# An antibody Fv against a Lactococcus lactis helix-turn-helix protein

The site on this helix-turn-helix domain-containing protein from Lactococcus lactis poses a problem of mixed chemistry. Its helices present glutamates and basic residues close beside aromatic rings and a small alanine, so a binder must cover nonpolar surface without stranding a charge. All structures and changes in binding described here are computed predictions, and none is a laboratory measurement.

Target sequence: MEYQPNDFLTTDEIAKYYGISKPTVYNRKNDMRLISRFQPAIKFGGRRIRFKELEEFFAYFGTPECRNELNRIKALNRSKK

Starting Fv: VH: QVQLQESGPGLVKPSETLSLTCTVSGFSVSSYTLSWIRQPPGKGLEWIGYIIHTGFTVFHSPLKSRVTISVDTSKNQFSLKLSSVTAADTAVYYCAKILRIKGHPGPFPVVFEYWGQGTLVTVSS VL: DIQMTQSPSSLSASVGDRVTITCRASENINNNLAWYQQKQGKAPKLLLYAADNLEDGVPSRFSGSGSGTDYTLTISSLQPEDFATYFCQHSFRVPPTFGQGTKLEIK

A model of the two together, with the target as the first chain:
């Protein structure tokens, strides 16, 4: 199944398309929500994600920059408790 | 039949911009992740960066400030620009198509399935 | 960055020999390893991916094995056309990096 850049995918569709578990999709969605470039792609109360940014996020997720950015943000959020 | 072919000037002066084009046939540049790799004479291979079908780019960190990769879908081409070149940028430059594996997110695993023939770019005054 | 170390850096072998080239990653790459053959003056050609998956059109005398950090390319019966340099490459994350190569000389 081919998706177009402006398609919005559900958790089930993402899991099926990439061959990953629903918990993994949830974790990736939470990570996307923390990054300003990707947060706007999450719509409809978090139920759908735009395919273009989903593909870009997976390309970014494999980088050390993404890992460092997420670690920094998550550490900062924990210290604010 | 899948083919990739690099083109551009073979000689570039120091401090100028290296500019290469990869012309693709047998698939659409808008359907795959495409990459540039280089090989200095007599040395190993160095990944430069890739561009995914949306135009999103990822670069090797030491090169990031000097590298642009872009796509021209109307010509079925993608390009490399490397600014402020020095003799260290002398290499054979390859364009490549990344292998698409069903059920794997993004361009991973990053495997270079098809390569162009390569073009030597020499940086010299 | 993940560093890829190949050994040997060069070797000589006769037609018909069994040849083994090893590749070590500086950390676990989870079988995300590719092997390339590069003949002099030519582009690299993909031989194997995911450690042991043979690319279409590659002769069955080429095989791969290994896990974790240690991987092996084997040529079961060396042919004259196998004279080349061989590179391993991890495909696990950015940046993908290559080994320095193993030059195989036939004689």
């Amino acid at each position: 199944m081919e998706y177009q850049p402006n398609d919005f995918l559900t958790t089930d569709e993402i899991a099926k398309y990439y061959g990953i578990s629903k918990p993994t999709v949830y974790n990736r969605k939470n990570d996307m929500r923390l990054i300003s470039r990707f947060q706007p792609a999450i719509k409809f109360g978090g139920r759908r994600i735009r395919f273009k940014e989903l593909e870009e996020f997976f390309a970014y997720f494999g980088t050390p920059e993404c890992r460092n950015e997420l670690n920094r943000i998550k550490a900062l959020n924990r210290s604010k408790k | 039949q899948v083919q990739l072919q690099e083109s551009g000037p073979g000689l570039v002066k120091p401090s100028e911009t290296l500019s290469l084009t990869c012309t693709v046939s047998g698939f659409s540049v808008s359907s795959y992740t495409l990459s540039w790799i280089r090989q200095p004479p007599g040395k190993g291979l160095e990944w430069i960066g890739y561009i995914i079908h949306t135009g999103f780019t990822v670069f090797h960190s030491p090169l990031k400030s000097r590298v642009t990769i872009s796509v021209d879908t109307s010509k079925n081409q993608f390009s490399l620009k490397l600014s402020s070149v020095t003799a260290a940028d002398t290499a054979v430059y390859y364009c490549a198509k990344i292998l698409r594996i069903k059920g794997h997110p993004g361009p991973f695993p990053v495997v270079f399935e098809y390569w162009g023939q390569g073009t030597l770019v020499t940086v010299s005054s | 960055d993940i560093q890829m170390t190949q050994s040997p850096s060069s070797l000589s072998a006769s037609v018909g020999d069994r040849v083994t080239i090893t590749c070590r990653a500086s950390e676990n790459i989870n079988n995300n390893l590719a092997w390339y053959q590069q003949k002099q003056g030519k582009a690299p050609k993909l031989l194997l991916y995911a450690a042991d998956n043979l690319e279409d059109g590659v002769p069955s005398r080429f095989s791969g094995s290994g896990s974790g950090t240690d991987y092996t390319l084997t040529i079961s019966s060396l042919q004259p056309e196998d004279f080349a340099t061989y590179f391993c490459q991890h495909s696990f994350r950015v940046p993908p990096t290559f080994g320095q190569g193993t030059k195989l000389e036939i004689k």

Residues are numbered sequentially along each chain, not by an antibody numbering scheme. Each trial is compared with the parent, meaning the best design up to that point.

## The CDR-H2 face

Trial 1 combines heavy-chain F56R and H104M, and predicted affinity falls sharply. In the parent, Phe56 of CDR-H2 lies against target Arg37, Glu56, Ala59 and Tyr60, while His104 of CDR-H3 only grazes target Tyr18. The variant cannot be placed reliably on the target. Arginine may be unwelcome beside Arg37, but this trial does not separate the two mutations.

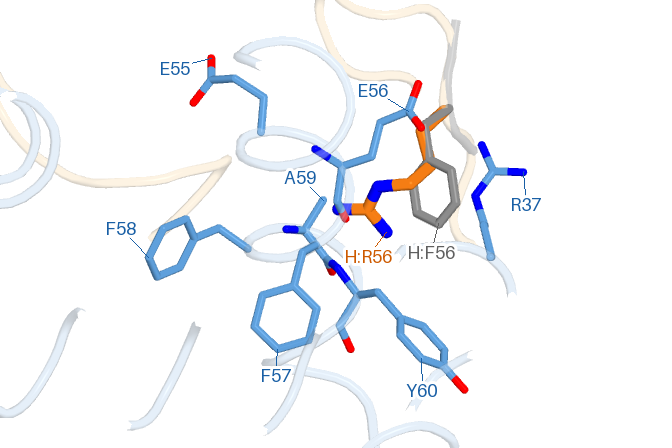
Heavy-chain F56R, laid onto the parent's pose near target Arg37, Glu56, Ala59 and Tyr60, with the old side chain gray, the new one orange and target residues blue. Dashes in these pictures mark polar contacts in a single prediction; the description keeps to bonds found in a majority of the models.

In trial 2, heavy-chain F56G alone is expected to hurt greatly. Glycine removes the ring that covers target Ala59 and Tyr60, and no dependable binding mode remains. Since no charge is introduced, lost packing is a likely cause, perhaps with added loop flexibility.

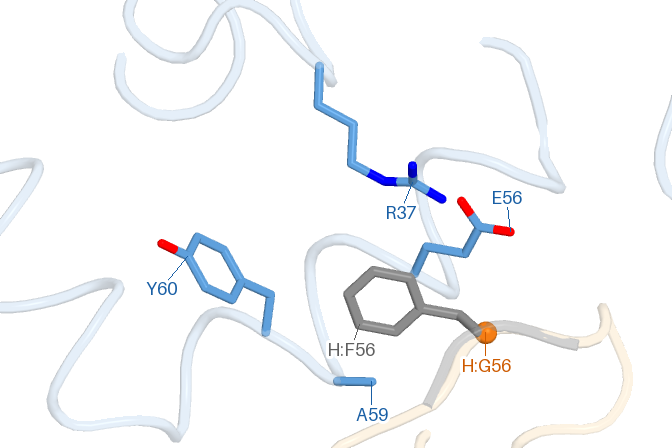
Heavy-chain F56G, laid onto the parent's pose beside target Arg37, Glu56, Ala59 and Tyr60.

Trial 3, heavy-chain I52P, brings a large fall in predicted affinity. Ile52 of CDR-H2 rests on target Glu55, Glu56 and Ala59, along one face of a helix. With proline the complex is too uncertain to interpret. Its ring reaches less far and constrains the backbone, either of which could spoil the fit.

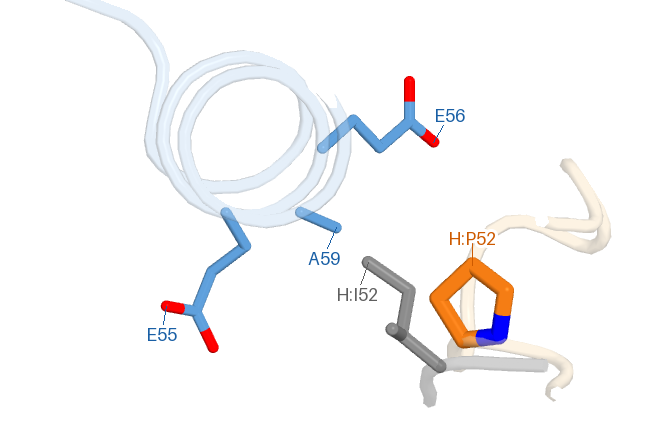
Heavy-chain I52P, overlaid on the parent's pose with target Glu55, Glu56 and Ala59.

With heavy-chain T54L in trial 4, predicted affinity falls steeply. Thr54 of CDR-H2 touches target Lys52 and Glu56 and hydrogen-bonds to the latter. The variant has no trustworthy placement, plausibly because leucine cannot make that bond and pushes extra hydrocarbon between charged residues.

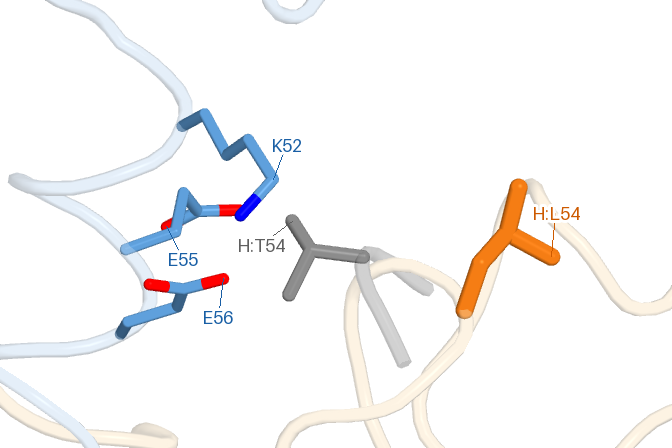
Heavy-chain T54L with target Lys52, Glu55 and Glu56.

Trial 5 pairs heavy-chain F56N with V58I, a combination expected to hurt severely. Asparagine replaces the broad ring beside target Tyr60 with a short amide, and isoleucine enlarges a CDR-H2 valine that touches target Thr63. The model settles on no convincing complex. Loss of the ring could suffice, as with glycine, so V58I cannot be judged separately.

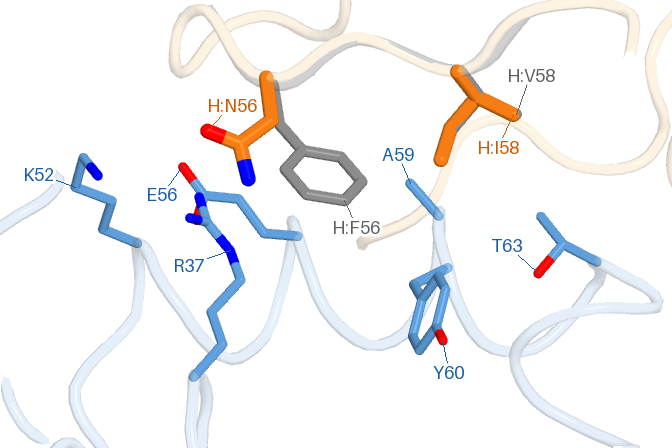
Heavy-chain F56N and V58I, laid onto the parent's pose near target Arg37, Glu56, Ala59, Tyr60 and Thr63.

Heavy-chain F56H, in trial 6, makes predicted affinity fall a long way. Histidine keeps a flat ring, yet the contacts with target Arg37, Glu56, Ala59 and Tyr60 give way to an uncertain placement. Aromaticity alone seems insufficient, and the size and nonpolar face of phenylalanine probably matter.

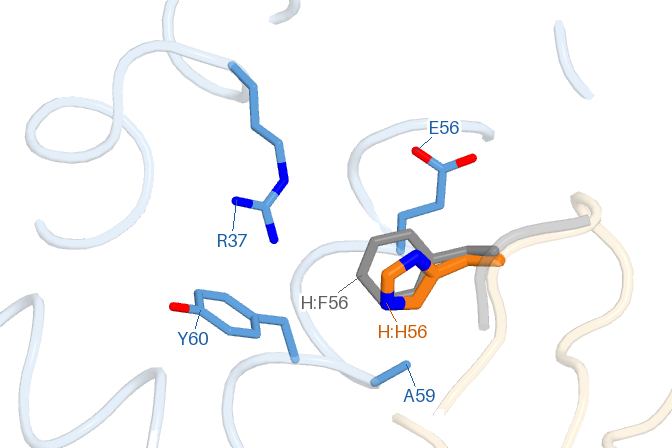
Heavy-chain F56H with target Arg37, Glu56, Ala59 and Tyr60.

## CDR-H2 together with CDR-H3

Trial 7 introduces heavy-chain Y50R and G103T, and predicted affinity falls markedly. Tyr50 of CDR-H2 hydrogen-bonds to the backbone of target Ala59, while Gly103 of CDR-H3 skims target Tyr17, Tyr18 and Gly19. The variant's contacts cannot be read with confidence. Arginine may fail to reproduce the tyrosine's bond, or threonine may restrict the loop.

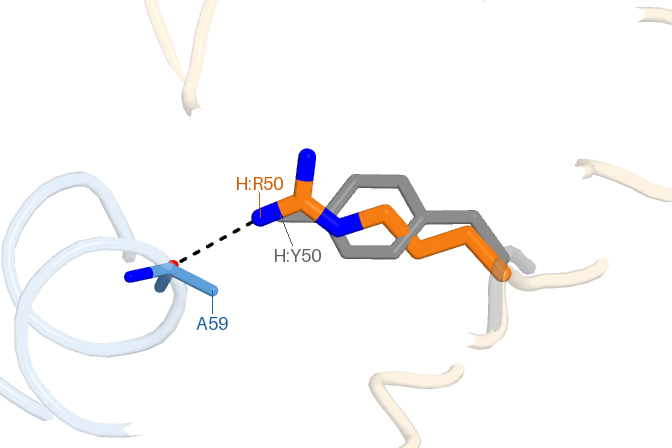
Heavy-chain Y50R beside target Ala59.

Together, heavy-chain I52W and G106M are expected to hurt badly in trial 8. Ile52 already meets the target helix at Glu55, Glu56 and Ala59, and Gly106 of CDR-H3 passes lightly by target Tyr18 and Phe58. No credible arrangement emerges for the variant. Both mutations add considerable bulk, so crowding at either position is possible.

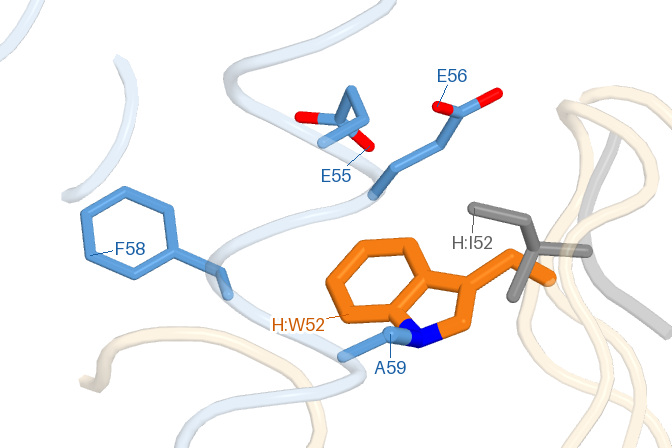
Heavy-chain I52W with target Glu55, Glu56, Phe58 and Ala59.

Trial 9 tests heavy-chain F56R by itself, and predicted affinity falls heavily. The ring's contacts are again replaced by an unreliable placement, so this mutation is enough to account for trial 1. Although arginine could in principle pair with target Glu56, it likely covers Ala59 and Tyr60 poorly and may repel Arg37.

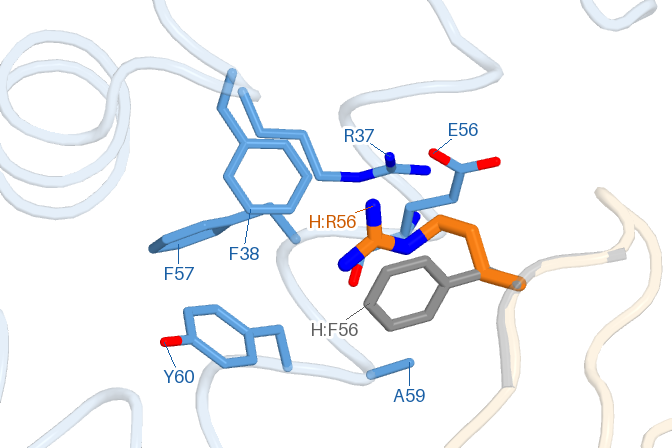
Heavy-chain F56R, laid onto the parent's pose among target Arg37, Phe38, Glu56, Ala59 and Tyr60.

In trial 10, heavy-chain H53N with F108R leaves predicted affinity about the same. His53 of CDR-H2 lies against target Glu55 and hydrogen-bonds to it, whereas asparagine hardly reaches it. In CDR-H3, Phe108 contacts target Gly62, and its arginine replacement instead forms a salt bridge with Glu55. The gain may offset the losses, though neither mutation is tested alone. The starting design remains the parent.

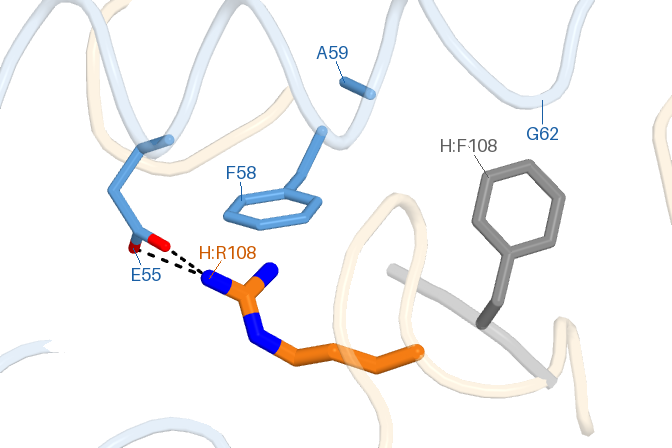
Heavy-chain F108R with target Glu55, Phe58, Ala59 and Gly62.

## Across the heavy-chain and light-chain loops

Trial 11 makes heavy-chain L34V, and predicted affinity rises greatly. Neither leucine nor valine at this CDR-H1 position keeps steady contact with the target. Elsewhere, light-chain Val94 even loses its backbone hydrogen bond to target Gly62, so the contacts do not explain the gain. This position usually faces the domain core, where a smaller side chain might reseat nearby loops. L34V is carried forward.

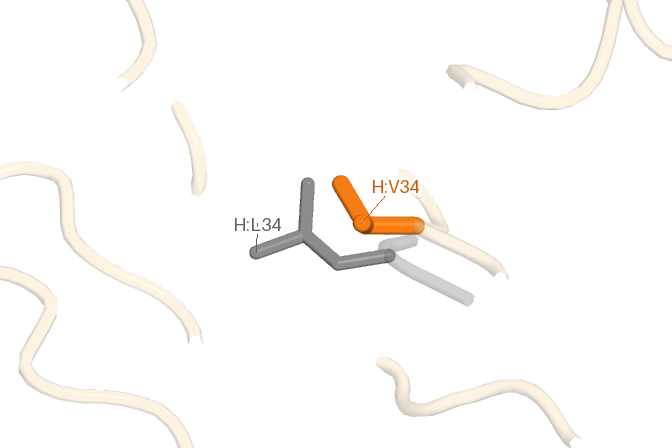
Heavy-chain L34V, with no target residue close enough to be drawn.

On the new parent, heavy-chain F56S is expected to hurt substantially in trial 12. Phe56 still sits against target Arg37, Glu56, Ala59 and Tyr60, and with serine the binding mode becomes indeterminate. A small hydroxyl side chain presumably leaves that surface uncovered, a loss that L34V does not rescue.

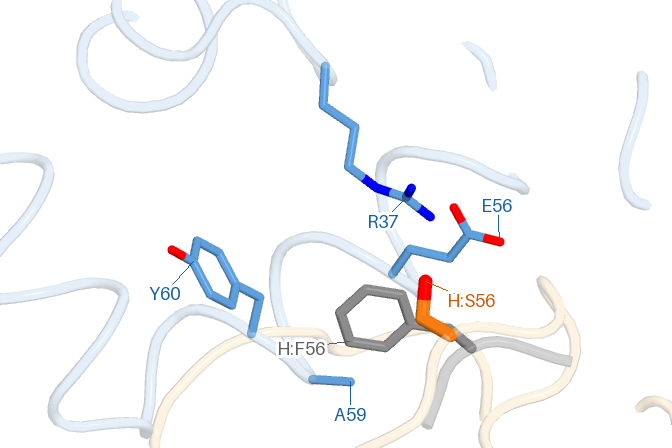
Heavy-chain F56S, overlaid on the parent's pose with target Arg37, Glu56, Ala59 and Tyr60.

For light-chain N32F and R93L in trial 13, predicted affinity clearly rises. Position 32, in CDR-L1, has no lasting target contact before or after. Position 93, in CDR-L3, brushes target Gly62 and Arg67 as either arginine or leucine. Removing a positive charge near Arg67 may relieve repulsion, but the contacts are essentially unchanged and neither mutation can take sole credit. Both join the parent.

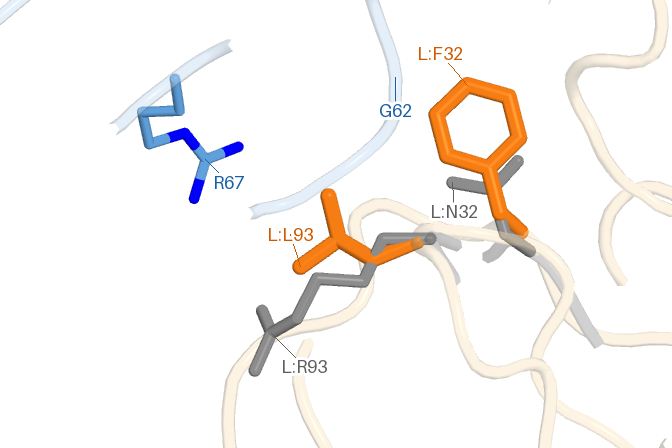
Light-chain R93L and N32F with target Gly62 and Arg67.

Trial 14, heavy-chain R100G, causes predicted affinity to fall sharply. This CDR-H3 arginine, which pairs with target Glu2 in the starting design, forms a salt bridge with target Glu55 in the current parent. Without it the Fv cannot be positioned with confidence. Glycine removes the charge partner and may also loosen the loop.

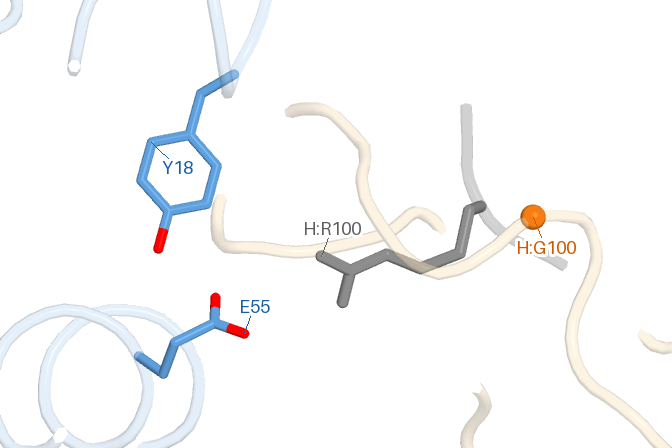
Heavy-chain R100G with target Tyr18 and Glu55.

Light-chain L93M makes no appreciable difference to predicted affinity in trial 15. Methionine, like leucine, has only glancing contact with target Gly62 and Arg67. This peripheral position appears to accept either uncharged side chain, and the parent keeps leucine.

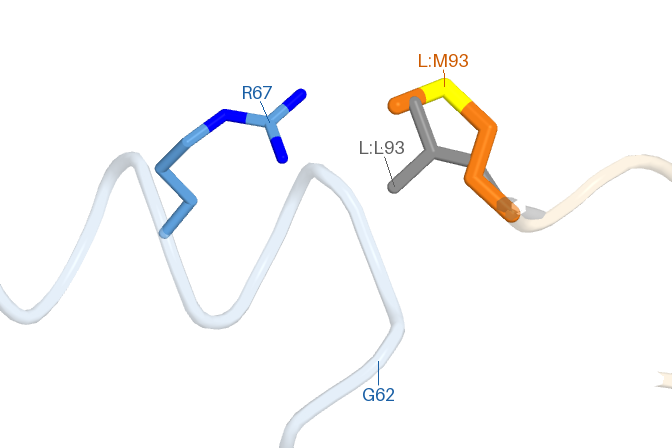
Light-chain L93M with target Gly62 and Arg67.

## The CDR-H3 loop

In trial 16, heavy-chain P107S is expected to help distinctly. Proline rests on target Ala59, whereas serine only skirts target Phe58, Phe61 and Gly62. The contacts gained lie elsewhere: heavy-chain Tyr50 and Val58 now press against Ala59, and His53 against target Phe51. Meanwhile Val58 leaves target Thr63, and heavy-chain Pro105 leaves target Tyr18 and Ile20. Removing the rigid proline may let CDR-H2 settle more closely on the helix. P107S is carried forward.

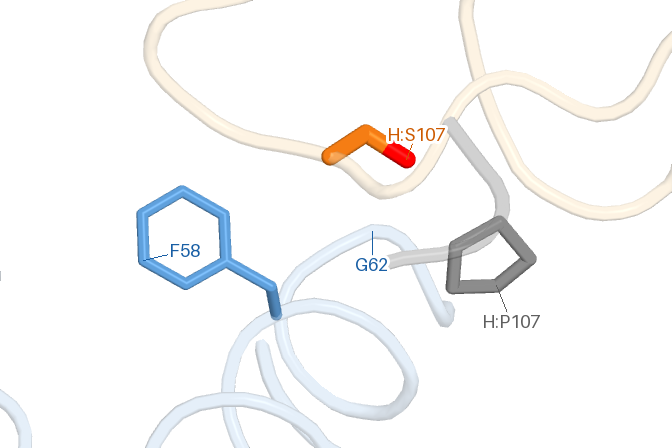
Heavy-chain P107S near target Phe58 and Gly62, with the old binder laid onto the new pose.

Predicted affinity plainly falls with heavy-chain F108K in trial 17. Phe108 now touches target Ala59 and forms a main-chain hydrogen bond with target Phe58, and lysine keeps only the Ala59 contact. Heavy-chain Pro105 also gives up its backbone hydrogen bond to target Arg28 while meeting target Ile20 and Phe58. A shifted loop may be responsible. Positive charge is not necessarily excluded, since the arginine of trial 10, in a different background, reaches target Glu55, whereas lysine makes no such salt bridge.

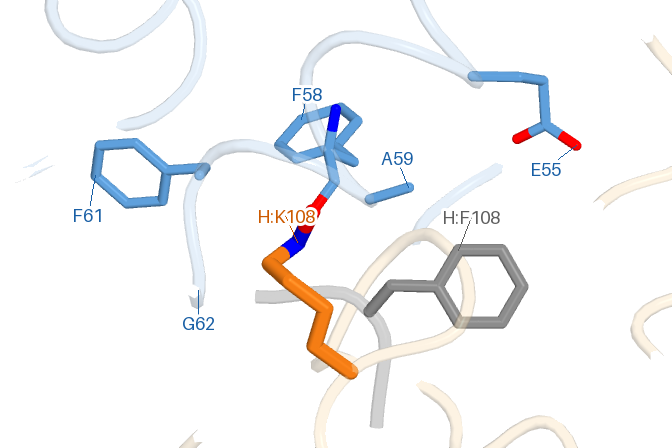
Heavy-chain F108K with target Glu55, Phe58, Ala59, Phe61 and Gly62.

Trial 18 makes heavy-chain G106N, and predicted affinity holds roughly steady. Glycine lies at the fringe of target Arg28, Phe61 and Gly62. Asparagine makes firmer contact with Phe61, and heavy-chain Phe108 gains packing against target Phe58. These additions bring no evident benefit, perhaps because burying a polar amide has a cost, and glycine stays.

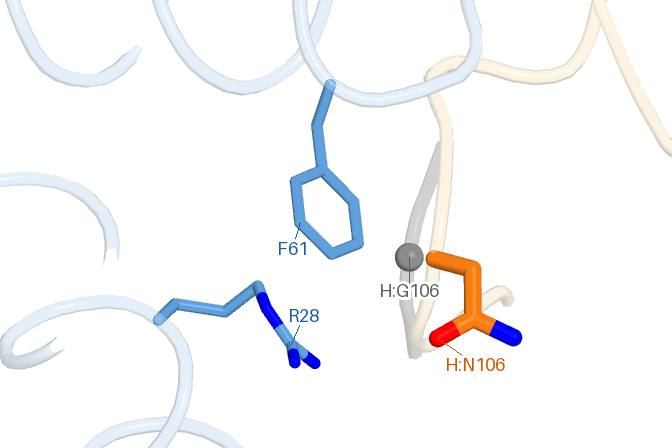
Heavy-chain G106N with target Arg28 and Phe61.

## The assembled interface

The best design comes from trial 16 and carries heavy-chain L34V and P107S with light-chain N32F and R93L. Its predicted affinity is far above that of the starting Fv, and its interface is modelled with confidence.

Final Fv: VH: QVQLQESGPGLVKPSETLSLTCTVSGFSVSSYTVSWIRQPPGKGLEWIGYIIHTGFTVFHSPLKSRVTISVDTSKNQFSLKLSSVTAADTAVYYCAKILRIKGHPGSFPVVFEYWGQGTLVTVSS VL: DIQMTQSPSSLSASVGDRVTITCRASENINNFLAWYQQKQGKAPKLLLYAADNLEDGVPSRFSGSGSGTDYTLTISSLQPEDFATYFCQHSFLVPPTFGQGTKLEIK

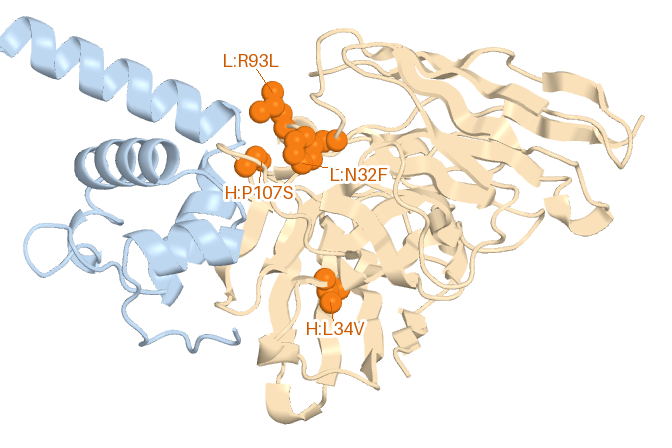
The whole final complex, with the target pale blue, the binder pale orange and side chains that differ from the start as orange spheres.

The predictions favor a binder centred on the target helix running from Phe51 to Phe61. Target Ala59 gathers nonpolar contacts from heavy-chain Tyr50, Ile52, Phe56, Val58 and Phe108. Position 56 appears to need a large nonpolar ring that also meets target Arg37 and Tyr60, and position 52 is best left as a medium-sized branched side chain. The target's glutamates call for polar partners: heavy-chain His53 and Arg100 for Glu55, the Thr54 hydroxyl for Glu56, and framework Ser61 for Glu65.

Backbone hydrogen bonds complete the modelled interface, joining heavy-chain Gly103, Pro105 and Phe108 to target Tyr18, Arg28 and Phe58 respectively, and light-chain Val94 to target Gly62. Around these contacts, the predictions favor valine at heavy-chain 34, serine at heavy-chain 107, and light-chain Phe32 together with an uncharged residue at 93. They argue against small, polar or charged replacements for heavy-chain Phe56 and, in the same chain, against proline at 52, leucine at 54, glycine at 100 and lysine at 108.